# Shaping a nanobody against ketohydroxyglutarate aldolase

The target was ketohydroxyglutarate aldolase from Pseudomonadota, and the sequence used may represent one domain of it.

Target sequence: MNRVNVAVAVAEDARDCIYEVAAACRAVGLDHTATLTSVGVLTGSVEFATLAKLWAIPGVLAVEFERGFQS

Starting nanobody (VHH): EVQLLESGGGEVQPGGSLRLSCAASGFTGRIVGSHWYRQAPGKQREWVSTILEDGETFYASSVKGRFTISRDNAKNTLYLQMSSLRAEDTAVYYCAKKVLGPGGTGAETYWGQGTLVTVKP

The predicted pose of the binder on its target:
């Protein structure tokens, strides 16, 4: 089991473009479940090896992840 | 010490082309993304293009099909080939590189000082 739950924090200056940030995250492998627009967070899951790519997506401030039983 | 130095800006007629370069030095961490941004007078800085560590490329819709990001890892240089330039492309162009922190728990973005591109009417 190599998938992890993630919360992707979108930078304040990119929150007007949060849906574009979400699309870029999906393109690199985010299984996107929700966009929390009021707090600027994208939730979902990725393969663990994909975490580094999420950090590189323009507009991403931070990537938090949790290892667990989610599948 | 990390340095990013842009060059290649200048004045160009509509429909013209320019190639921007960004020379990088002093990086010791893992560079996960390399980017071009631009800022027109009186406007917020706008993302233009990204090349990921594995070579995947992404473009803002406003430049897709006209701009090409590339790199030469042997020279530690990032490029932006701009073609079919329009007045709205006038801006200071910045390169940026995003570096993972130790242990992969954070990241830092490094910025160049910018190079001016002017597309004359």
């Amino acid at each position: 089991m190599n998938r992890v739950n993630v919360a992707v924090a979108v930078a304040e200056d990119a929150r007007d473009c949060i849906y574009e940030v979400a699309a870029a995250c999906r393109a690199v492998g985010l299984d996107h479940t929700a966009t929390l627009t009021s707090v600027g967070v994208l939730t979902g899951s990725v393969e663990f090896a994909t975490l580094a790519k999420l950090w590189a997506i323009p507009g991403v401030l931070a990537v938090e992840f949790e290892r667990g039983f989610q599948s | 010490e990390v340095q990013l130095l842009e060059s290649g800006g200048g004045e160009v007629q509509p429909g013209g082309s320019l190639r921007l370069s960004c020379a990088a030095s002093g990086f010791t961490g893992r560079i996960v993304g390399s980017h071009w941004y631009r800022q027109a007078p009186g406007k917020q800085r706008e993302w233009v293009s990204t090349i990921l560590e594995d070579g995947e490329t992404f473009y803002a819709s406003s430049v897709k099909g006209r701009f090409t990001i590339s790199r030469d890892n042997a020279k530690n240089t990032l490029y932006l080939q701009m073609s079919s330039l329009r007045a709205e492309d006038t801006a200071v162009y910045y390169c940026a590189k995003k570096v993972l922190g130790p242990g992969g728990t954070g990241a830092e973005t490094y910025w160049g000082q910018g190079t001016l591109v002017t597309v004359k009417p």

The site comprised the target's helical residues V28, K53, W55 and A56 and its loop residues P58 and V60. The binder's V32, K98, L100 and A107 gathered around target W55, while its D54 and E56 formed salt bridges with target K53. All structures and binding effects described here were predicted by computer, not measured.

## Trial 1: F58L

In the binder's CDR2, F58, which rested against target V28, was replaced with leucine. The variant ranked about the same, so the starting design was retained. Leucine only grazed target V28 and I57, suggesting that the ring's packing contributed little at this stage.

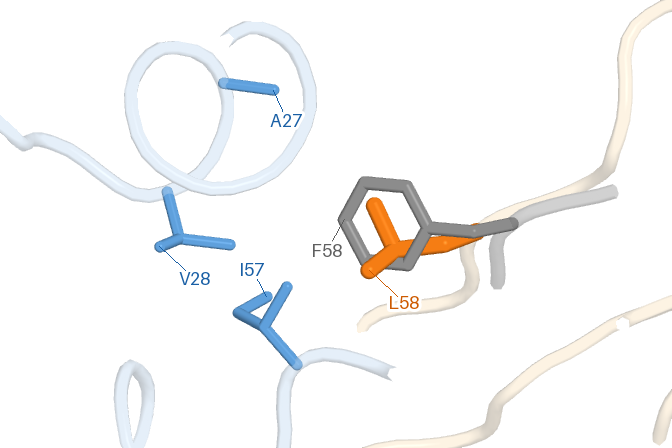
Binder F58L beside target A27, V28 and I57, with the old side chain gray, the new one orange and target residues blue. Throughout, dashed lines are the polar contacts of just the one model drawn; some don't hold up in repeat predictions, and the text doesn't count them.

## Trial 2: G104L

Binder G104, in CDR3, scarcely reached target W55. Its replacement with leucine was predicted to boost binding and was carried forward. L104 packed against target F48, L51 and F65, and its backbone formed a hydrogen bond to target W55. Binder L100 also gained contact with target A52. The likely benefit was burial of a hydrophobic patch that glycine, lacking a side chain, could not cover.

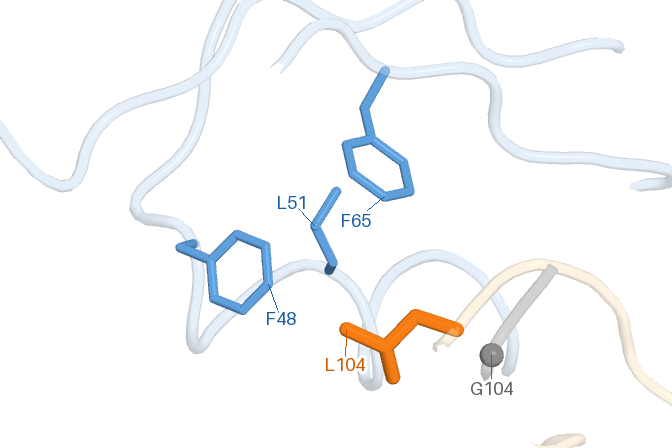
Binder G104L with target F48, L51 and F65.

## Trial 3: G106P

Proline replaced binder G106, another CDR3 glycine in marginal contact with target W55. The variant ranked worse than the best design so far and was dropped. Proline added no packing, and the backbone hydrogen bond from binder L104 disappeared. Its rigid ring may have disfavored the loop shape that allowed this bond.

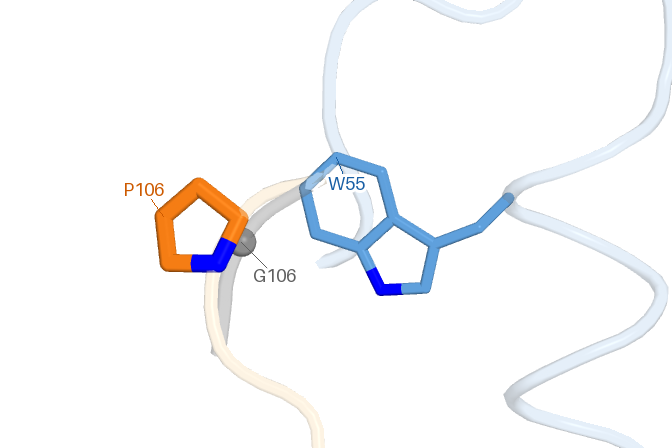
Binder G106P near target W55.

## Trial 4: V32L and A107R

Two binder residues changed together: V32 in CDR1, which lay against target A56, and A107 in CDR3, which lay against target W55. The pair ranked far worse and was discarded. The binder could not be placed reliably on the target, so there were no contacts to interpret, and this trial alone could not assign blame.

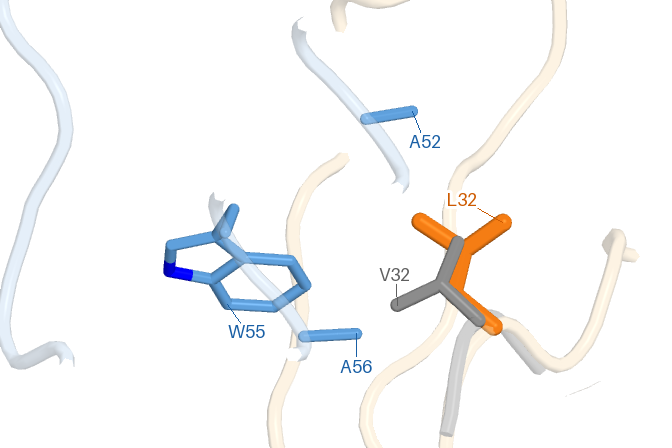
Binder V32L with target A52, W55 and A56.

## Trial 5: V32I and T105R

Binder V32, still against target A56, became isoleucine, while T105 in CDR3, which brushed target W55, became arginine. This combination ranked better and became the best design so far. I32 touched both W55 and A56 of the target, R105 lay against target F65, and binder L104 gained target A52. Broader packing probably helped, although the two replacements' contributions could not be separated.

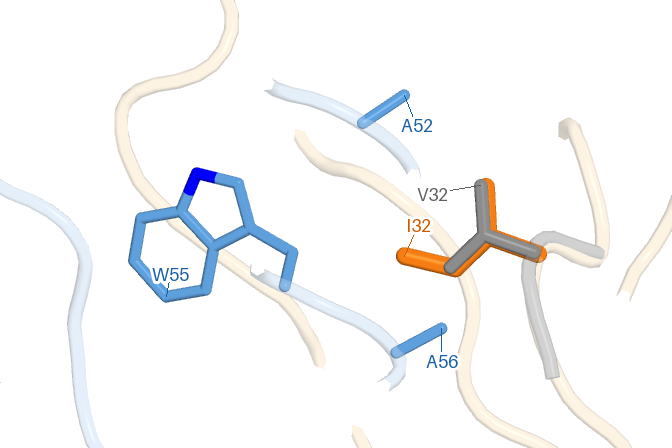
Binder V32I with target A52, W55 and A56.

## Trial 6: R105E

Binder R105, in contact with target F65, was exchanged for glutamate. The charge reversal was predicted to diminish binding, and arginine stayed. E105 only skimmed target W55 and R67, while binder F58 lost target A24 and binder L104 lost target A52. The reduced packing may have mattered, but the contacts did not establish a role for charge.

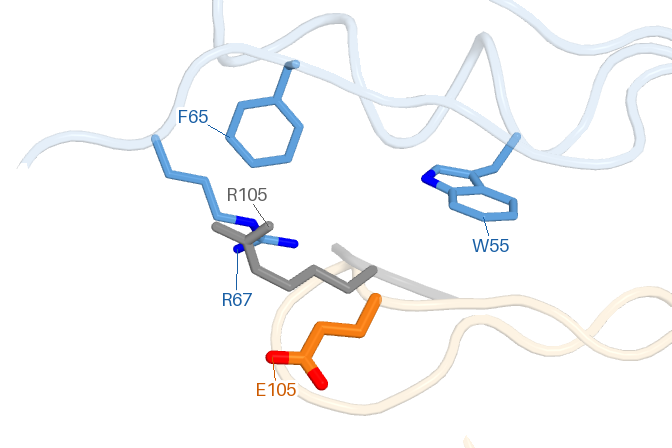
Binder R105E with target W55, F65 and R67.

## Trial 7: L52F

In CDR2, binder L52 sat against target A56. With phenylalanine in its place the design ranked better, and the replacement was kept. The ring spanned target K53, A56 and I57, and binder E56 gained packing against K53. Wider coverage of this surface apparently outweighed two lost contacts, binder L104 with target A52 and binder R105 with target F65.

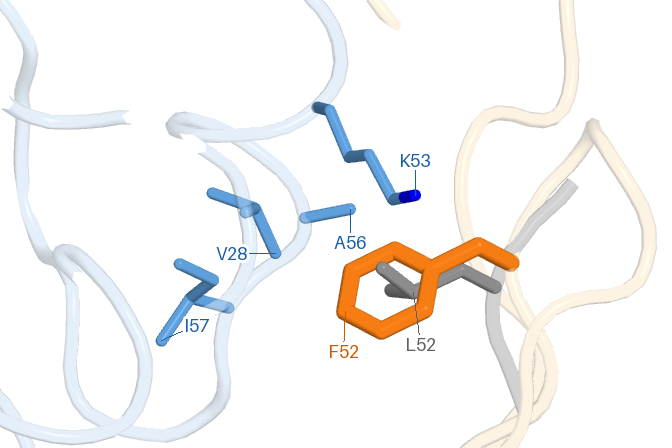
Binder L52F with target V28, K53, A56 and I57.

## Trial 8: R105F

Binder R105, by now only brushing target W55, was replaced with phenylalanine. Predicted binding diminished, so arginine was again retained. The ring found no lasting partner on the target, although binder L104 regained target A52. The contacts did not explain the decline.

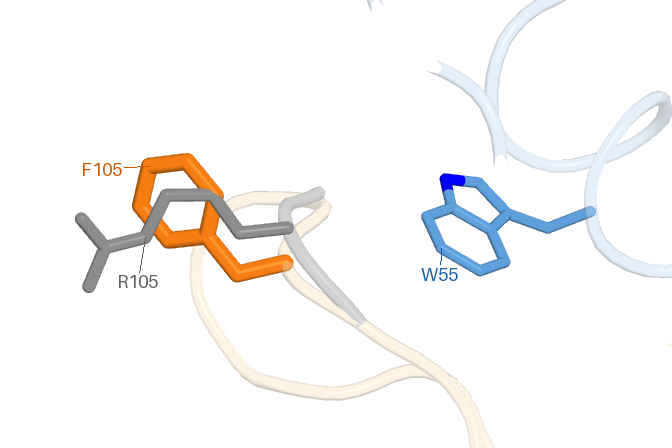
Binder R105F near target W55.

## Trial 9: A107R

Arginine replaced binder A107, which packed against target W55, this time with no accompanying change. The variant ranked far worse and was set aside. R107 still touched W55, and binder K98 gained target A56, but binder L104 lost both its contact with target F48 and its backbone hydrogen bond. The long side chain probably disturbed the seating of CDR3, which could also have contributed to the result of trial 4.

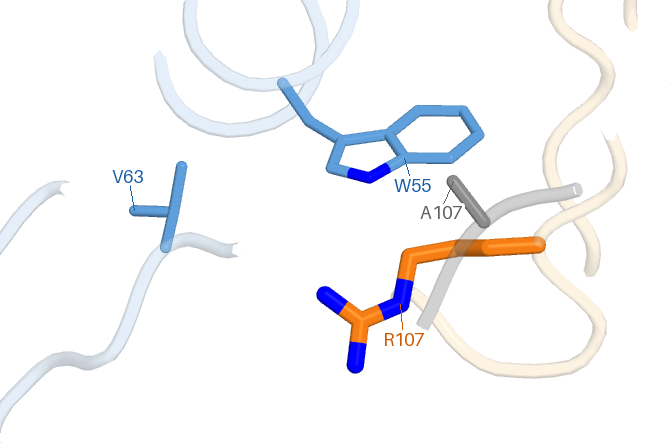
Binder A107R with target W55 and V63.

## Trial 10: A107F

The same binder alanine, against target W55, was next changed to phenylalanine. This was predicted to diminish binding greatly, and alanine remained. F107 kept contact with W55, but the binder shifted. Its framework residues H35 and Y37 met target P58 in place of W47, while its I32 lost target W55 and its F52 lost target I57. That both a charged and an aromatic residue fared so poorly suggested a limit on size.

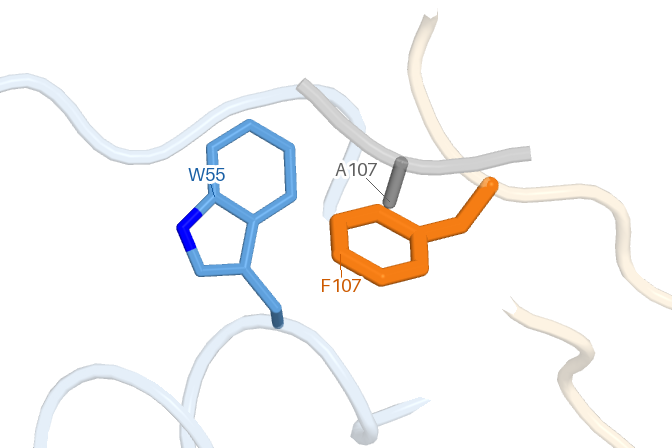
Binder A107F beside target W55.

## Trial 11: G103Y and L104V

Binder G103, which grazed target F65, became tyrosine, and binder L104, which covered target F48, L51 and F65, became valine. The result ranked far worse than the best design so far and was not kept. No dependable model of the complex emerged. Either the shorter side chain at 104 or the loss of a flexible glycine might have been responsible.

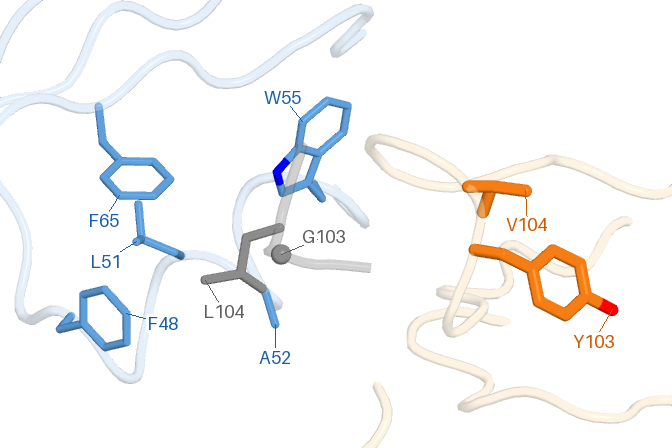
Binder G103Y and L104V, laid onto the earlier design's pose, with target F48, L51, A52, W55 and F65.

## Trial 12: D54K

Binder D54, in CDR2, formed a salt bridge with target K53. Replacing it with lysine sharply diminished predicted binding, and aspartate was retained. K54 made no stable target contact, and binder F58 lost target A24. The likely cause was the exchange of an attractive ion pair for two nearby positive charges.

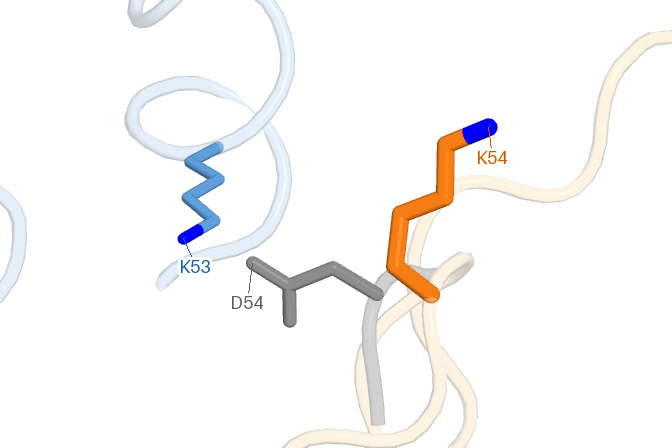
Binder D54K near target K53.

## Trial 13: E56G

Glycine replaced binder E56, the CDR2 residue that both packed against target K53 and paired with its charge. The design ranked worse and was dropped. Glycine preserved neither interaction, suggesting that binder D54 alone did not fully compensate for the second acidic group.

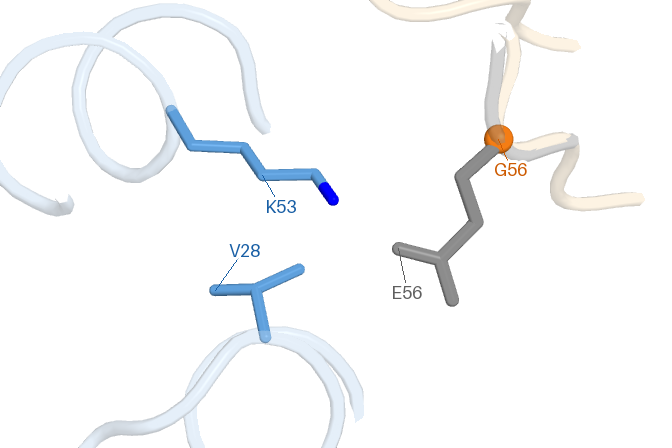
Binder E56G with target V28 and K53.

## Trial 14: L104V

Binder L104, with its contacts to target F48, L51 and F65 and its backbone hydrogen bond to target W55, was changed to valine on its own. The variant ranked far worse, so leucine stayed. Valine had no persistent contact with the target, and the binder moved, bringing its H35 and Y37 onto target P58 instead of W47. Valine was probably too short to reach the hydrophobic patch. A large decline thus did not require the tyrosine of trial 11.

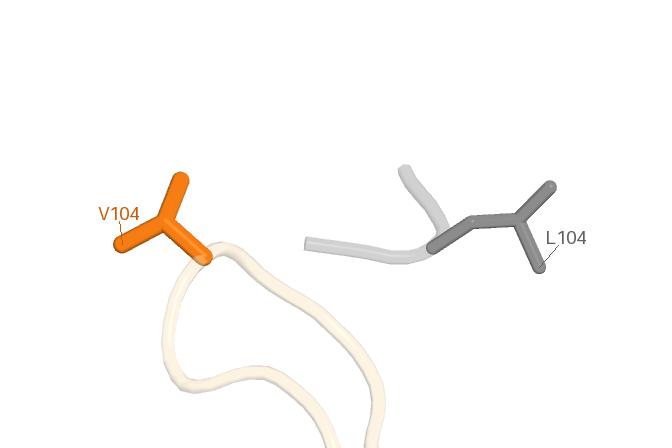
Binder L104V, with the old binder laid onto the new pose and no target residue close enough to be drawn.

## Trial 15: I32L

Binder I32, resting on target W55 and A56, was replaced with its isomer leucine. Binding was predicted to diminish greatly, and isoleucine was kept. L32 held only A56, the binder shifted, and its K98 lost packing against target W55. Valine and isoleucine both branch at the beta carbon, whereas leucine branches farther out, so shape appeared to matter here beyond hydrophobicity.

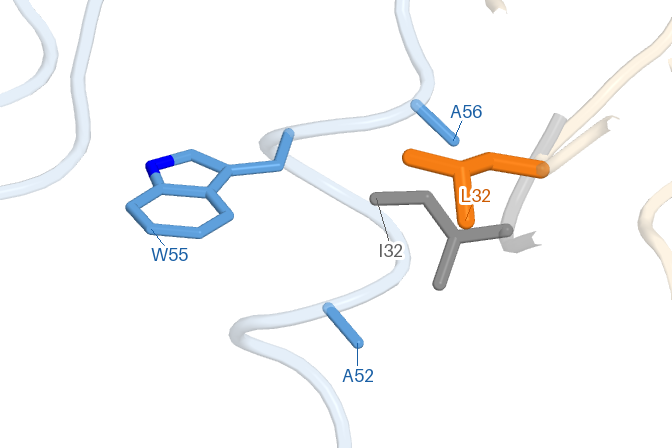
Binder I32L with target A52, W55 and A56.

## Trial 16: G33A

In CDR1, binder G33 made only glancing contact with target A56. Alanine at this position ranked far worse and was rejected. Its methyl group packed against A56, and binder H35 gained target P58, so the contacts did not account for the result. The position may require glycine's small size or backbone freedom.

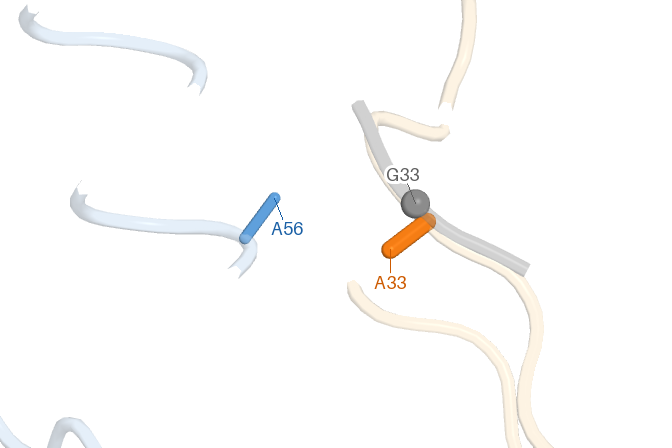
Binder G33A beside target A56.

## Trial 17: F52L and F58R

Binder F52, against target K53, A56 and I57, reverted to leucine, while binder F58, against target A24, A27 and V28, became arginine. The double replacement ranked far worse and was discarded. Both new side chains made only faint contacts, and binder E56 lost its packing against target K53, although binder R105 regained target F65. The reversion undid trial 7, and arginine probably suited its nonpolar neighbors poorly, but F58R was never tested alone.

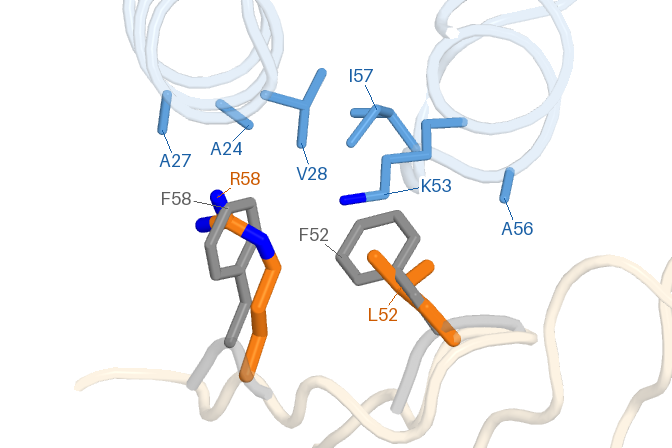
Binder F52L and F58R with target A24, A27, V28, K53, A56 and I57.

## The final design

The best design overall came from trial 7 and carried V32I, L52F, G104L and T105R. It ranked far better than the start, and its interface was predicted with confidence.

Final sequence: EVQLLESGGGEVQPGGSLRLSCAASGFTGRIIGSHWYRQAPGKQREWVSTIFEDGETFYASSVKGRFTISRDNAKNTLYLQMSSLRAEDTAVYYCAKKVLGPGLRGAETYWGQGTLVTVKP

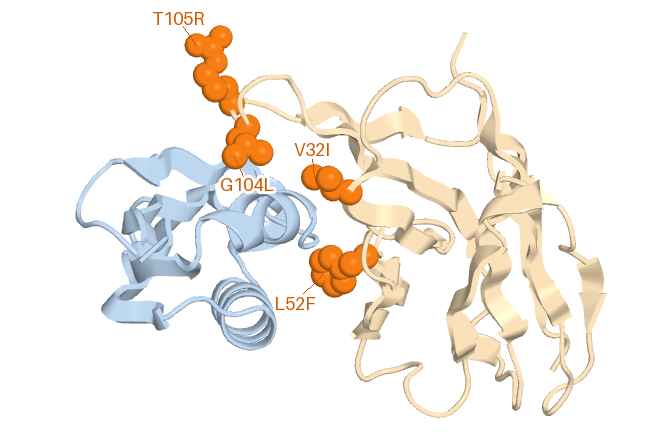
The final complex, with the target pale blue, the binder pale orange and the side chains that differ from the start as orange spheres.

## What this target wants from a binder

The predictions favored close packing around target W55, supplied by binder I32, K98, L100 and A107, with K98 also hydrogen bonding to the target backbone at W55 and V60. Next to this core they favored leucine at binder position 104, long enough to cover target F48, L51 and F65. Arginine ranked above glutamate and phenylalanine at binder position 105, although it had no firm contact in the final model.

In CDR2, the predictions favored phenylalanine at 52, across target K53, A56 and I57, and acidic residues at 54 and 56 to pair with K53. Binder F58 covered target A24, A27 and V28, although leucine had been tolerated there early on, and framework W47 rested on target P58.

The binder changes that the predictions disfavored were bulk at 107, alanine for glycine at 33, leucine at 32, valine at 104, proline at 106 and removal of either acidic partner of target K53.